# Fitting a nanobody to a pyruvate dehydrogenase component

Our starting design is a 126-residue nanobody, modelled against a sequence from the dihydrolipoyllysine-residue acetyltransferase component of an Actinomycetota pyruvate dehydrogenase complex.

Target: MSVEVLFPSLSRTEPDAEGVVVTWFVGEGDFVTQNQLIAEVQVDKLDAEVLAPMAGTLRIVTNEGEVARQSSVVAYIDEARQVNL

Starting binder: EVQLVESGGGVVQPGGSLRLSCAASGFTLSDYDMHWVRQAPGKGPEWVSSILSGATALLYADSVKGRFTISRDNSKNTLYLQMNSLRPEDTALYYCARTPPGYGGDPYDLGGFDYSSQGTLVTVSS

Modelled complex:
């Protein structure tokens, strides 16, 4: 099962404005935990920190430095098959 | 009845830390965009930080980036602002505010608040 990581809607008055993924703090295939800081994004002059919505393995769609539309998918988090600990 | 009650203000030295709390009643925090706003003596209100409804996005004004952290605890229905590396220019009345769902303006738009707290004073001085 996969969960989408969306580019947040930072400018609702300009919903067509494009943004950029400024930084990924984690890499393709890395395991992330819920609420872990994973990216910084920007629309115009407004920055936002993006946290992981759930734990799992990150699969990046929009690479660092690439342009994306607000509300588009920038990554997936795939539920990792976890050994019960 | 909707209420927002903040606490945690006080006097600290430059470089110090404070944690502000904003307890919400009458609504569920995670259903709303929530904000911290400050007003320095003799100045107008300044947006500080937001956490978006249902979303995992956090926003900060340039003046506080890297020093302040917004968070919420949904089990306590409470919003927080952790303020580190405080400077004299951070001296202000701090209050929390919410934006109703479906508001069409930007999250940092000071005109979009339907409820706000009374404020707690933070003074940074030696």
């Amino acid at each position: 099962m996969s969960v989408e990581v969306l580019f947040p809607s930072l400018s609702r008055t300009e919903p067509d404005a494009e943004g950029v993924v400024v930084t990924w703090f984690v890499g393709e295939g890395d395991f992330v935990t819920q609420n872990q800081l994973i990216a910084e994004v920007q629309v115009d002059k407004l920055d936002a920190e993006v946290l992981a919505p759930m734990a799992g393995t990150l699969r990046i769609v929009t690479n660092e430095g690439e342009v994306a539309r607000q509300s588009s998918v920038v990554a997936y988090i795939d539920e990792a098959r976890q050994v019960n600990l | 009845e909707v209420q927002l009650v903040e606490s945690g203000g006080g006097v600290v030295q430059p470089g110090g830390s404070l944690r502000l709390s904003c307890a919400a009643s009458g609504f569920t925090l995670s259903d709303y965009d929530m904000h911290w706003v400050r007003q320095a003596p003799g100045k107008g209100p300044e947006w500080v930080s937001s956490i978006l409804s249902g979303a995992t996005a956090l926003l900060y004004a340039d003046s506080v980036k890297g020093r302040f952290t917004i968070s919420r605890d949904n089990s306590k229905n409470t919003l927080y602002l952790q303020m580190n590396s405080l400077r004299p220019e951070d001296t202000a009345l701090y209050y929390c505010a919410r934006t109703p769902p479906g508001y069409g303006g930007d999250p940092y738009d000071l005109g979009g608040f339907d409820y706000s707290s009374q404020g707690t004073l933070v003074t940074v001085s030696s």

Numbering runs sequentially along each chain, without an antibody scheme. Binder T56 and L58 form backbone hydrogen bonds with L51 and E49 of a target strand. Binder A57 rests on target P8, binder L59 nestles against target L10, L46 and A48, and binder D33 and K65 form salt bridges with target R12 and D47, respectively.

All structures and outcomes here are computational predictions about the interface, not measurements. Each variant is built on, and compared with, the best design so far: the parent sequence.

## The target's loop and the paired strand

Q: Would G to S at position 105 be a step backward for this binder?

A: No, the prediction is more like standing still, and the swap is not kept. Binder G105 only grazes target R12 and T13, whereas S105 makes a backbone hydrogen bond to target S11. Target R12 trades binder D33 for D109 as its salt-bridge partner, and binder D106 loses two hydrogen bonds, so gains and losses may cancel.

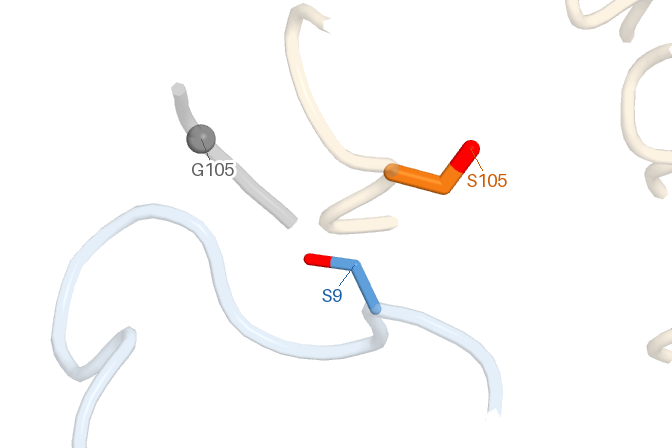
G to S at position 105 near target S9, with the old binder laid onto the new pose, the old residue gray, the new orange and the target blue. Throughout, dashed lines are the polar contacts of just the one model drawn; the description keeps to bonds found in a majority of the models.

Q: Better, worse or tie: which tag fits T to E at position 56 plus A to K at position 57?

A: Worse, by a wide predicted margin. The original residues lie against target L51, P53 and P8, but the variant has no reliable placement. Long, charged side chains may suit this nonpolar surface poorly, though neither swap can be blamed alone.

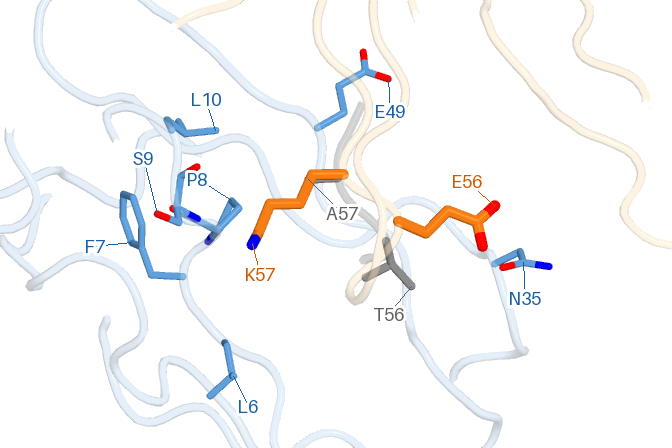
T to E at position 56 and A to K at position 57, laid onto the earlier pose near target P8, N35 and E49.

Q: Might A to P at position 57, with P to K at position 107, be expected to bind more poorly?

A: Yes, far poorer binding is expected. In the parent sequence, A57 touches target P8 and P107 brushes target S9, L10 and R12; how the variant sits is uncertain. Proline could distort the binder's strand, or lysine could repel target R12.

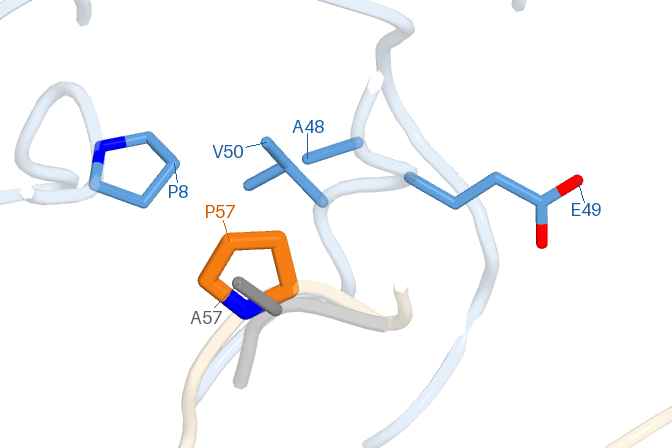
A to P at position 57, laid onto the earlier pose near target P8, A48, E49 and V50.

Q: Can L to F at position 58, with Y to W at position 108, out-bind the parent sequence?

A: No, it is predicted to fall far short. Binder L58 and Y108 lean on target L51 and L46, respectively, and enlarging both leaves no convincing pose. Either ring could be too bulky.

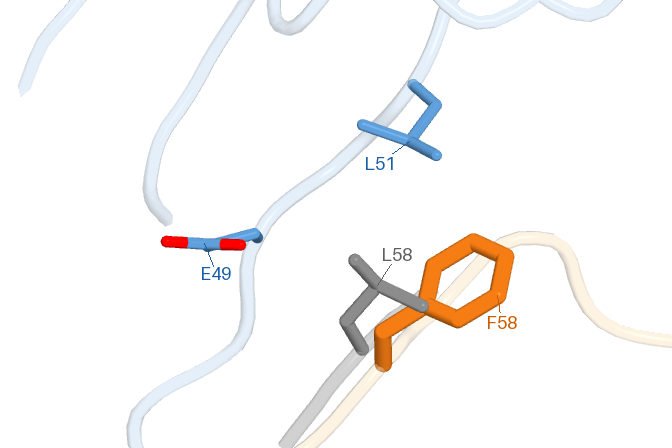
L to F at position 58, beside target E49 and L51.

Q: How does L to Y at position 59, with P to N at position 107, change binding?

A: It erodes predicted binding. Binder Y59 meets the same three target residues as leucine, and N107 adds a hydrogen bond to target R12. These contacts do not explain the loss or say which swap causes it.

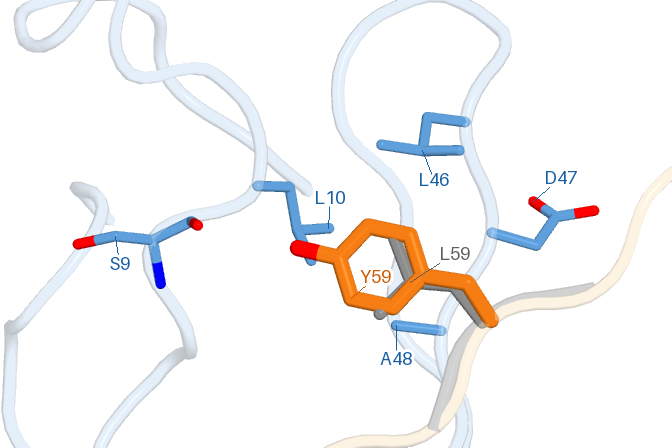
L to Y at position 59, among target L10, L46 and A48.

Q: Does L to F at position 58 alone reduce binding?

A: Yes, it sharply reduces computed binding. Binder L58 bonds to the backbone of target E49 and lies against target L51, while the variant cannot be placed with confidence. This swap therefore does harm without W108, perhaps because a rigid ring fits poorly here.

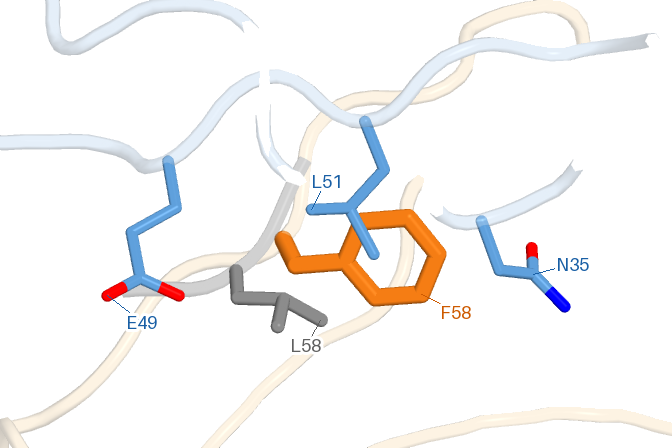
L to F at position 58, with target N35, E49 and L51.

Q: Would L to N at position 59 be a step backward?

A: Yes, modelled binding worsens greatly. Binder N59 keeps target A48 and gains a hydrogen bond to the backbone of target D47, but lets go of target L10 and L46. A polar bond apparently cannot replace that hydrophobic packing. The starting design remains the parent sequence.

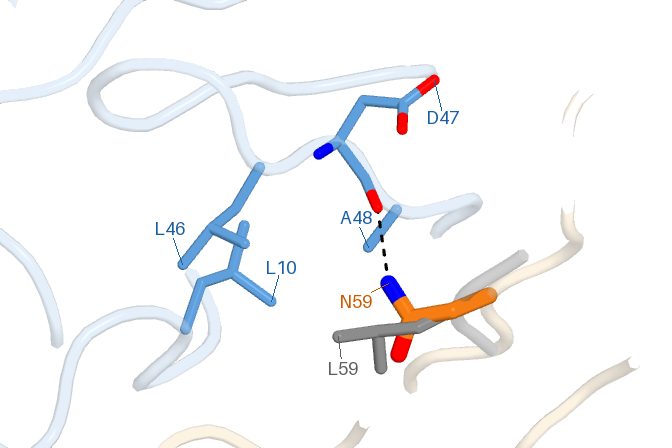
L to N at position 59, among target L10, L46, D47 and A48.

## Nonpolar surfaces around target P8 and L46

Q: Which tag fits A to P at position 55: better, worse or tie?

A: Better, the prediction says, and the swap is carried forward. Binder A55 has no lasting contact, while P55 settles against target L6 and P8. Its ring plausibly covers nonpolar surface while stiffening the binder's loop.

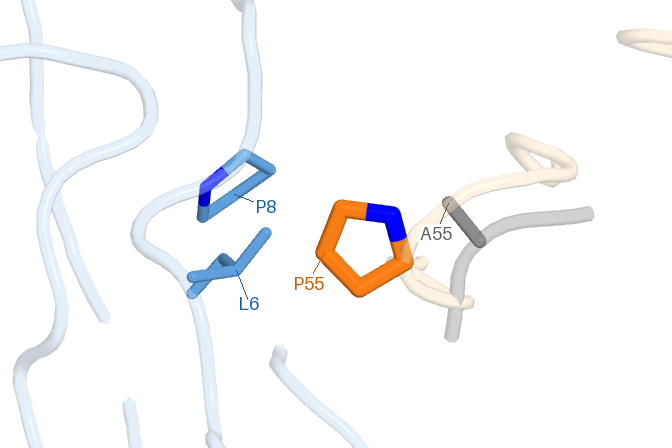
A to P at position 55, beside target L6 and P8.

Q: Might Y to Q at position 108 weaken binding?

A: No, predicted binding is similar, and the parent sequence keeps tyrosine. Both side chains touch target L46, suggesting that this contact does not require an aromatic ring.

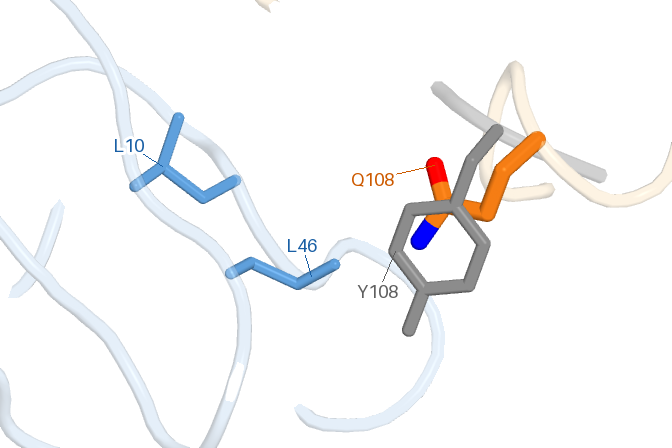
Y to Q at position 108, near target L10 and L46.

Q: Can A to G at position 57 out-bind the parent sequence?

A: No, it falls short in the model. Binder A57 rests on target P8, but glycine only skims target P8 and E49. Binder T56 also loses its backbone bond and packing with target L51, so the added flexibility may loosen the strand pairing.

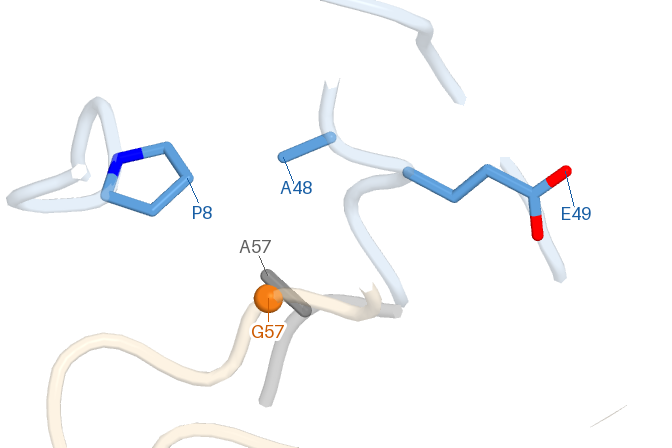
A to G at position 57, near target P8, A48 and E49.

## Target L51 and the flanking loops

Q: What does L to M at position 58 do?

A: It erodes predicted binding. Binder M58 retains both the backbone bond to target E49 and the packing against target L51, so the contacts offer no explanation. Leucine's branched shape may simply fit more snugly.

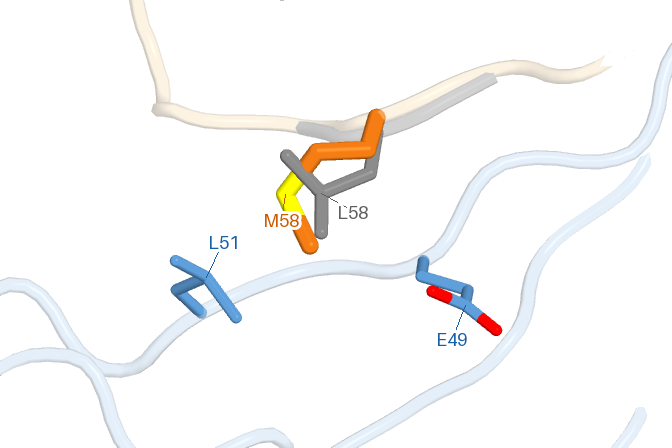
L to M at position 58, beside target E49 and L51.

Q: Does T to P at position 56, with G to S at position 105, reduce binding?

A: No, it increases computed binding, and both swaps join the parent sequence. Binder P56 keeps threonine's backbone bond and packing with target L51 and reaches target P53, which T56 no longer does at this stage. Where glycine made only glancing contact, binder S105 forms backbone bonds with target S9 and S11. Binder Y103 and P107 engage target R12 and L46, respectively, while binder D33 loses its salt bridge and L59 leaves target L46. Serine alone tied earlier, which hints at a role for proline, but proline is untested alone, so the pair shares the credit.

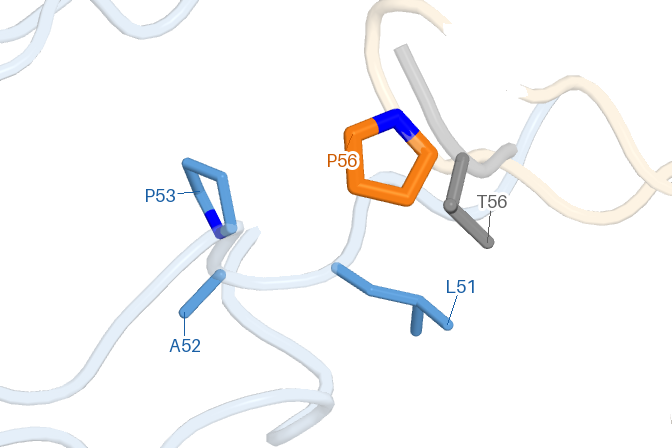
T to P at position 56, beside target L51, A52 and P53.

Q: Would P to W at position 56 be a step backward?

A: Yes, predicted binding worsens greatly. Binder W56 holds on to target L51 but exchanges target P53 for N35. A compact ring probably suits this corner better, and proline's backbone restraint may matter too.

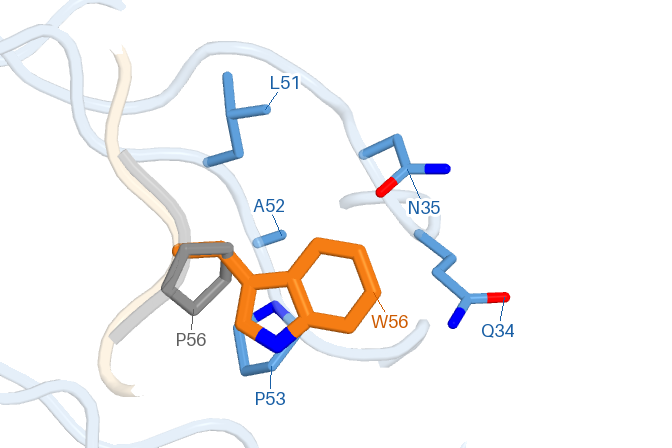
P to W at position 56, near target N35, L51 and P53.

Q: Better, worse or tie for Y in place of leucine, that is, L to Y at position 58?

A: Far worse, as modelled. Binder Y58 preserves leucine's contacts with target E49 and L51, and binder D106 gains packing against target R12. That leaves the drop unexplained, although it echoes phenylalanine's.

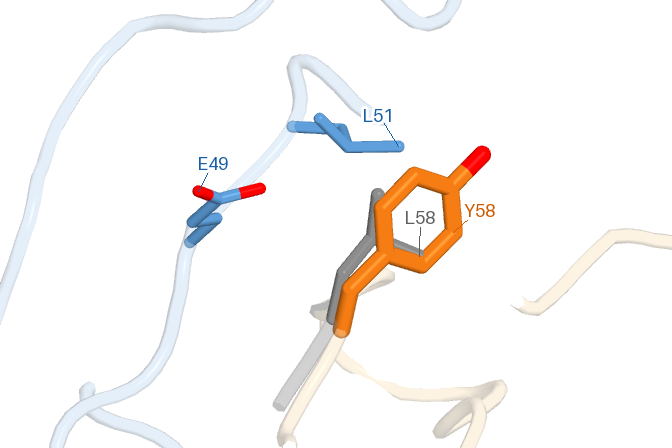
L to Y at position 58, beside target E49 and L51.

Q: Might the variant with L to D at position 58 bind more poorly?

A: Yes, much poorer binding is expected. The backbone bond survives, but binder D58 gives up the packing against target L51 and brings a negative charge close to target E49. Lost hydrophobic contact and repulsion likely both contribute.

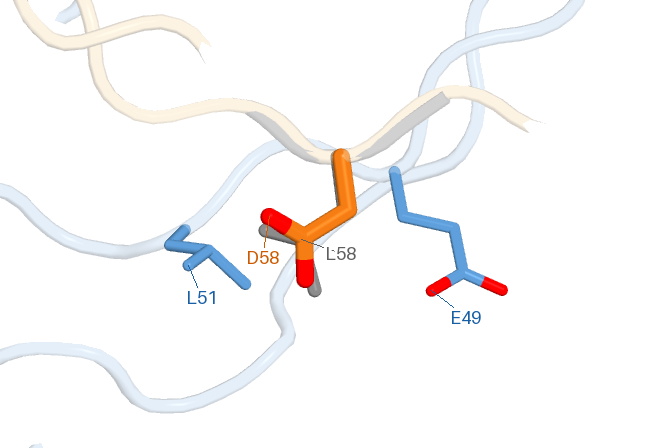
L to D at position 58, beside target E49 and L51.

Q: Can G to I at position 54 out-bind the parent sequence?

A: Yes, it is predicted to, and the swap stays. Binder G54 has no steady partner, and I54 merely grazes target L6, so the benefit may be indirect. Binder P55 now reaches target V50, and binder W47 and L59 meet target L46, although binder A57 loses its packing with target P8.

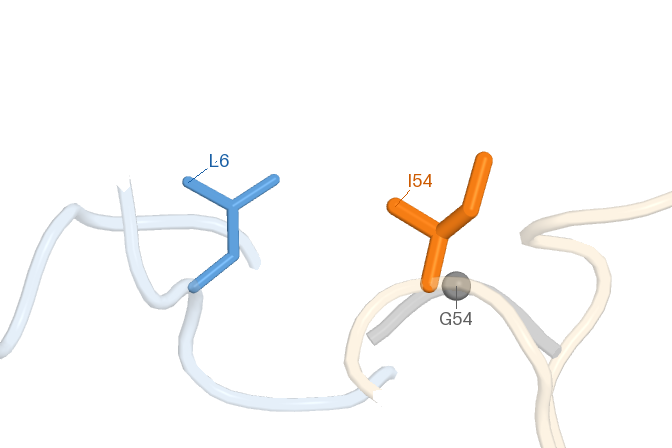
G to I at position 54, near target L6.

## The whole interface

The best design carries I54, P55, P56 and S105. It is predicted to bind far better than the start, with a confidently modelled interface.

Final binder: EVQLVESGGGVVQPGGSLRLSCAASGFTLSDYDMHWVRQAPGKGPEWVSSILSIPPALLYADSVKGRFTISRDNSKNTLYLQMNSLRPEDTALYYCARTPPGYGSDPYDLGGFDYSSQGTLVTVSS

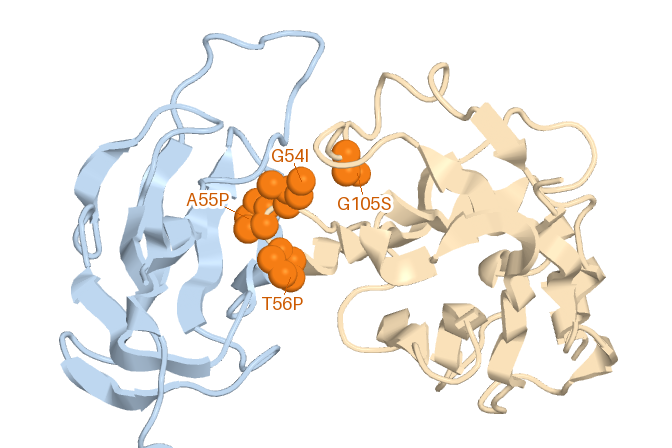
The final complex, with the target pale blue, the binder pale orange and side chains that differ from the start as orange spheres.

The predictions favor a binder whose backbone at positions 56 and 58 pairs with target L51 and E49, supported by closely fitting nonpolar side chains. That means isoleucine at 54, proline at 55 and 56, alanine at 57, and leucine at 58 and 59, the latter against target L10, L46 and A48. Polar contacts complete the interface: binder K65 pairs with target D47, Y103 and D109 hold target R12, and D106 bonds to target T13. Binder S105 bonds to target S9, but is favored only alongside P56.

The predictions argue against aromatics, methionine or aspartate at 58, tryptophan at 56, glycine at 57 and asparagine at 59. Along this strand, they favor preserving hydrophobic fit over trading it for another hydrogen bond.